The target is a Mut7-C RNase domain-containing protein from Methanomicrobiales, possibly a single domain of it. Its site combines the face of a helix with a neighbouring strand and loops. All structures and binding effects described here are computed, and none has been measured.

Target sequence: MKNSFLADRMLGTLAKYLRFLDYDTLSADTLEPGNTREDTVLLGIARSDGRILLTRDRELSCRGGECVFLESEDAVGQVRQLVEEGLIDPDLTLRMHRCSVCNHVLRKAKQDEIDGCSYAPKDKAGKKFAWCPVCGRLYWMGSHAANLEEKLKEISPGKGD

The starting design, a 63-residue minibinder: QSEEVRLMIKYLRNQLKGLTIEQIKEPWDQGIMKGLMEFLMEELGIEPEKENLKAFVEEINKQ

This is the structural model for those sequences.
Amino acid sequence: MKNSFLADRMLGTLAKYLRFLDYDTLSADTLEPGNTREDTVLLGIARSDGRILLTRDRELSCRGGECVFLESEDAVGQVRQLVEEGLIDPDLTLRMHRCSVCNHVLRKAKQDEIDGCSYAPKDKAGKKFAWCPVCGRLYWMGSHAANLEEKLKEISPGKGD
Amino acid sequence: QSEEVRLMIKYLRNQLKGLTIEQIKEPWDQGIMKGLMEFLMEELGIEPEKENLKAFVEEINKQ
């Protein structure tokens, strides 16, 4: 159905954005840097798990759609490329379905989770809250999320004018 | 087992660090890392079934 991704360790911001867009995206940030076998391990993980490897390493040979070399250093530009290549849906609406930190599926927050959260907004009226049961993070649509969504929607495909 | 398999085990161990078996069952049910777990189960001689998650996690933690 939807593509799933493995983002190399230099693509943390892209991985976060893809999770906000409700794409299952693992990160390689737990691999030790400087390991000469990292590329082989990343391809093995991606292949075993049916994921597209995302990378900025031009030395990594991409075979038959198994990986994608991202041209831009900017994560918004990287999302644009994935839309243009047909790897993600051009509907760039942010979702509160995946934890941006750990990739696990969110659920509706319980009242005690909202009340116990020190960084939650003071004004809770009319807001929908989601919770990551794995890492214990609270999510809602704040101004930063709205700004990102608008920025992403400006890159919707094709027109440029 | 090959060096690549060993490093894949290390990656998975780090991804599962601090999670209980019950918490790992949810990613399995949602297909998150399921293919990787199944591959590594077979490399370790464990039937690639959800019921074997506990034995599998115990085995990779020994590596």

The binder's first helix lays E3, E4, L7, M8 and Y11 along the target helix, from R37 to I45. From its second helix, P27 and Q30 rest on target H104 and V105. The backbone of binder residues 33 to 36, where a loop enters the third helix, hydrogen-bonds to target D49. Each mutant is made from the best design so far, the incumbent, and compared with it.

E4G+M33F is predicted to be very harmful. Glycine in the first helix gives up a salt bridge to target R37 and packing on T40. Phenylalanine in the loop still lies against target L26 but loses the backbone hydrogen bond to D49. Either change could be responsible.

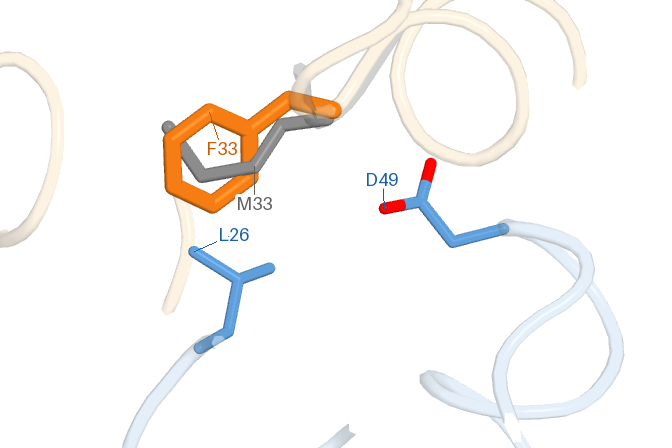
M33F beside target L26 and D49, with the old side chain gray, the new one orange and target residues blue. These views use one predicted model apiece and draw its polar contacts as dashes; the text counts only contacts that most of the models share.

M33A alone underperforms badly in silico. Alanine leaves target L26 and only grazes D49 and R51, and binder positions 33 and 34 both lose their backbone bonds to D49. Although binder L19 gains contact with target V134, shortening the side chain appears to unsettle the loop in this design.

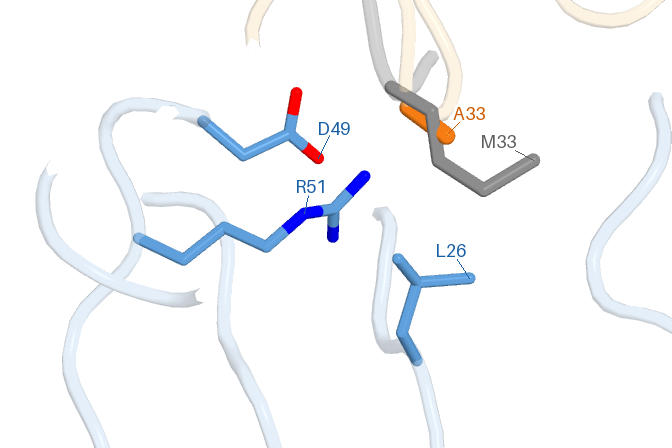
M33A with target L26, D49 and R51.

In the third helix, L36F+F39K is predicted to be strongly harmful. The original leucine sits against target I45 and D49, and the original phenylalanine against S48. The mutant cannot be placed reliably on the target, so the effects of added bulk and added charge cannot be traced.

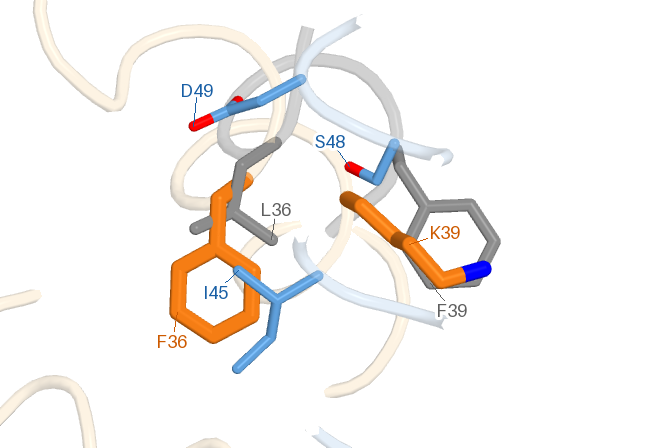
L36F+F39K with target I45, S48 and D49.

E3Y+F39L underperforms the incumbent by a wide margin in silico. Tyrosine leans on target R37 as the glutamate does, while the smaller leucine hardly reaches target S48. Binder K34 loses its backbone bond to target D49, and new contacts from binder Y11 and Q15 to target A28 and S27 evidently do not compensate. The cost cannot be assigned to either change alone.

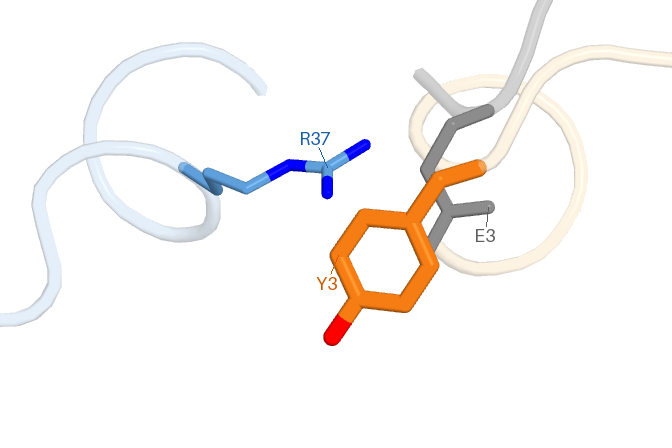
E3Y beside target R37.

P27L, in the second helix, is predicted to be harmless but no improvement, so the starting design stays. Leucine takes over proline's contact with target H104, suggesting that one nonpolar side chain serves about as well as the other. Binder K34 loses its bond to target D49, and binder L36 its contact with target I45, at no apparent net cost.

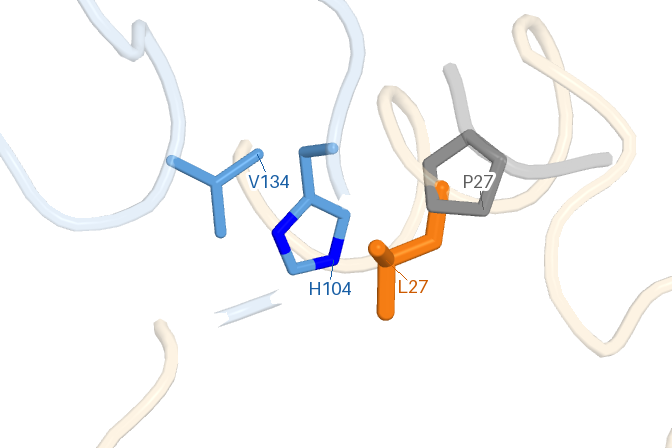
P27L with target H104 and V134.

Q23L, in the same helix, underperforms severely in silico. The glutamine only brushes target P133 and V134, and the mutant has no dependable modelled position. Such marginal contacts do not explain so large a drop.

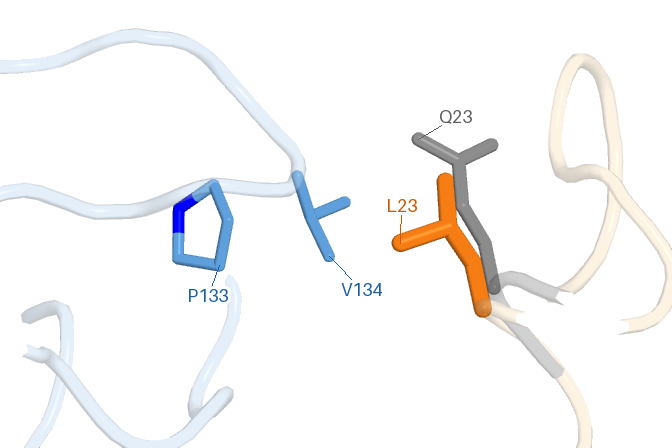
Q23L laid onto the earlier design's pose, with target P133 and V134.

L36T is predicted to be harmful. Threonine keeps the backbone bond to target D49 and adds one from its side chain, but gives up leucine's packing on I45 and D49. Binder M33 and K34 also lose their bonds to that aspartate, and binder F39 leaves target S48. The new polar contact seems a poor trade for the fit of the surrounding segment.

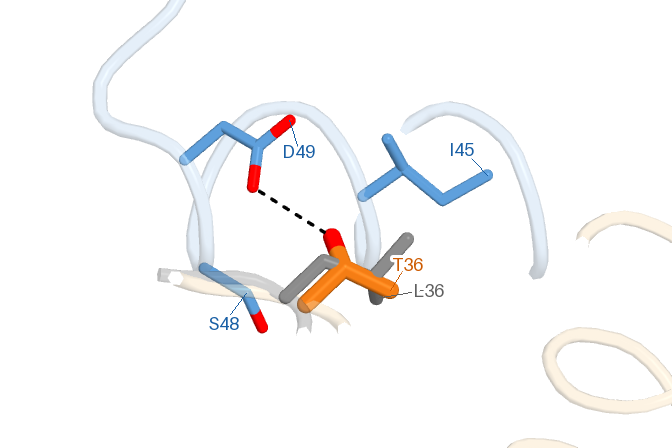
L36T with target I45, S48 and D49.

P27R outperforms the starting design in silico and becomes the incumbent. Where proline merely rests on target H104, arginine hydrogen-bonds to it and to the backbone of target C102. Binder Q30 also gains a bond to the backbone of target V105. Since leucine brings no benefit here, the advantage probably comes from a long side chain that can donate hydrogen bonds to this loop.

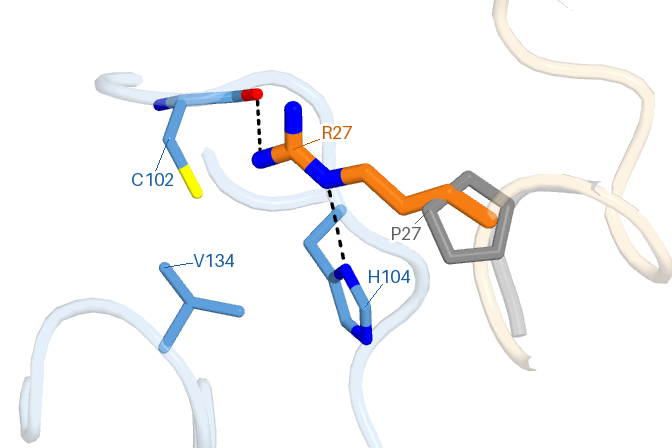
P27R with target C102, H104 and V134.

With R27 in place, L36Y is predicted to be harmful. Tyrosine preserves the backbone bond and packing at target D49, and also reaches target I45. The contacts leave the result unexplained, though a large ring may fit less comfortably than leucine.

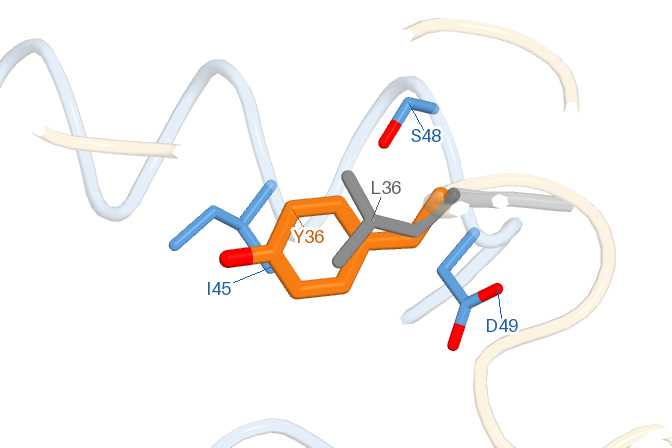
L36Y with target I45, S48 and D49.

Q15R, in the first helix, underperforms in silico. Glutamine makes only glancing contact with target S27 and D29. Arginine forms a salt bridge with D29 but brings its positive charge close to target R19. That repulsion may outweigh both the bridge and the contacts gained by binder E4 and K10 with target T40 and E32.

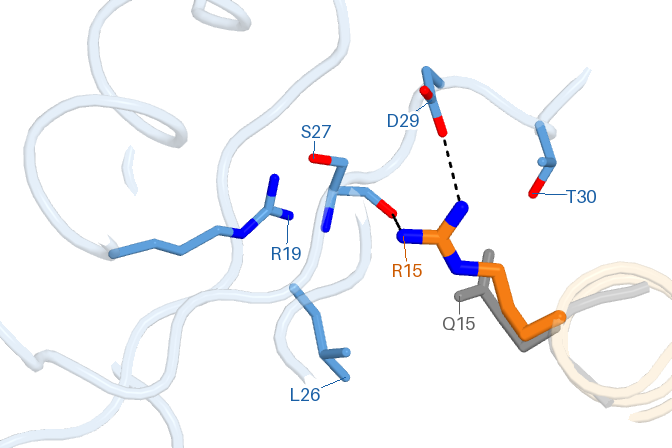
Q15R with target R19, L26, S27, D29 and T30.

Near the start of the third helix, G35H is predicted to be harmful. Glycine's backbone bond to target D49 gives way to a faint touch, and binder Y11, Q30 and M33 lose hydrogen bonds to target S27, V105 and D49, respectively. Backbone NH groups at the start of a helix are natural partners for a carboxylate, and glycine plausibly leaves room for its approach.

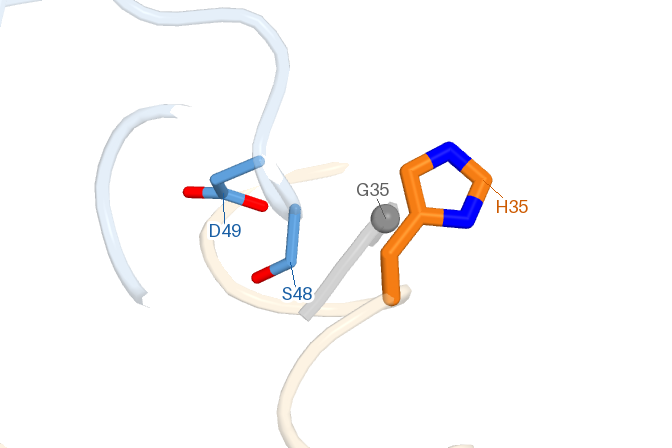
G35H with target S48 and D49.

Q23L, now made in the design carrying R27, outperforms the incumbent in silico and is kept. Glutamine here already lies against target V134, while leucine covers both P133 and V134, a nonpolar patch suited to its hydrocarbon side chain. Binder E4 also picks up contact with target T40. Only P27R separates this mutant from the earlier Q23L, so the arginine may hold the second helix where leucine can be useful.

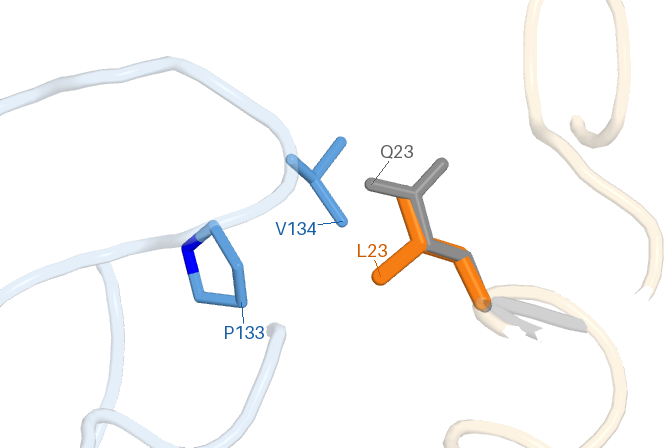
Q23L with target P133 and V134.

K10I+L19D is predicted to be very harmful. Binder K10 has no stable target contact in the incumbent, whereas L19, in the loop after the first helix, rests on target V134. A carboxylate beside that nonpolar patch is a plausible cause, but the mutant has no reliable placement and neither change is tested alone.

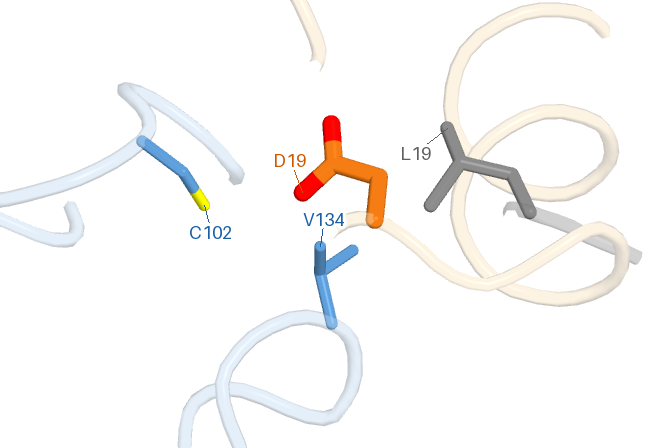
L19D laid onto the earlier design's pose, with target C102 and V134.

M33Q underperforms in silico. Glutamine maintains contact with target L26, which binder I32 now touches too, but the backbone bond from position 33 to target D49 disappears. So does the bond from binder R27 to target H104. These hydrogen bonds appear to matter more than covering target L26.

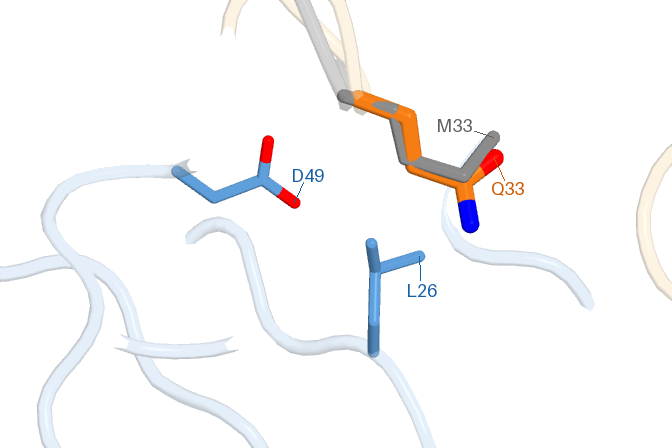
M33Q with target L26 and D49.

Y11W is predicted to be harmless, roughly matching the incumbent without replacing it. Tryptophan retains this first-helix position's packing on target L31 and I45 but lacks tyrosine's hydrogen bond to the backbone of target S27. Either that bond contributes little or the larger ring makes up for it.

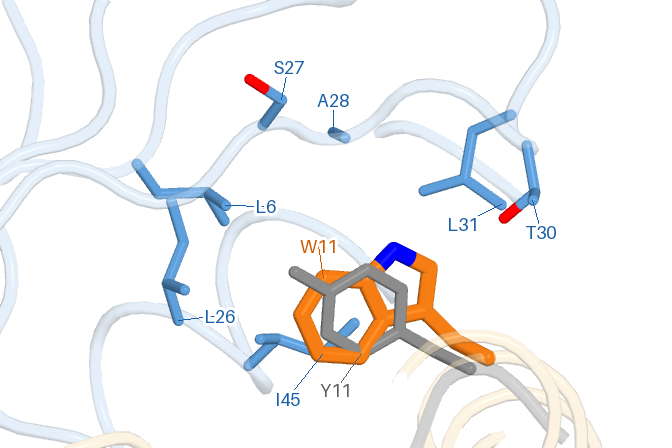
Y11W among target residues including S27, L31 and I45.

M33A+E43Q is predicted to be helpful, and both changes are kept. Alanine gives up contact with target L26 but this time preserves the backbone bond to D49. Position 43, in the binder's third helix, has no lasting target contact before or after, although removing a negative charge could act at a distance. Neither change can take sole credit, and the contrast with M33A alone may reflect E43Q, the presence of binder L23 and R27, or both.

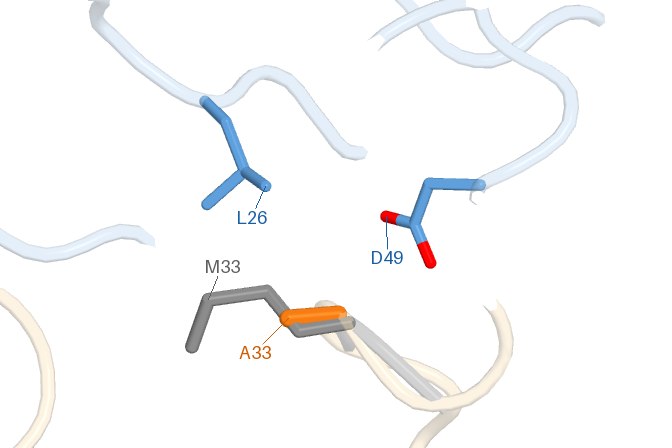
M33A with target L26 and D49.

This last mutant, carrying Q23L+P27R+M33A+E43Q, is the best design overall. It far outperforms the start in silico, and its interface is predicted with confidence.

Final sequence: QSEEVRLMIKYLRNQLKGLTIELIKERWDQGIAKGLMEFLMEQLGIEPEKENLKAFVEEINKQ

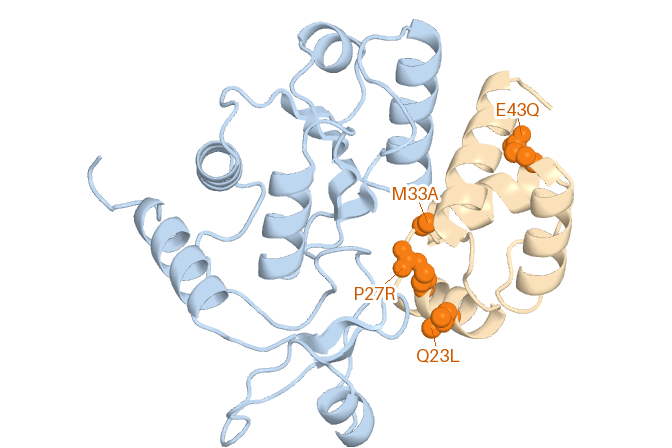
The final complex, with the target pale blue, the binder pale orange and side chains that differ from the start as orange spheres.

The predictions favor a binder that presents the backbone of residues 33 to 36 to target D49, with glycine at 35 and leucine at 36, and that retains F39 against target S48. At binder position 33, keeping the backbone bond seems more important than side-chain size. Along the target helix, the favored design sets acidic E3 beside target R37, nonpolar L7 and M8 against target V41 and G44, and an aromatic residue at 11 against target I45. At the target loops, the predictions favor arginine at 27 to bond with C102 and H104 and, once it is present, leucine at 23 on P133 and V134, alongside binder L19.

They disfavor histidine at binder position 35, threonine or tyrosine at 36, a positive charge at 15 near target R19, and possibly an acid at 19. A new contact is seldom favored when it costs the backbone bonds to target D49, and a change that underperforms in one design can merit another test once nearby contacts have shifted.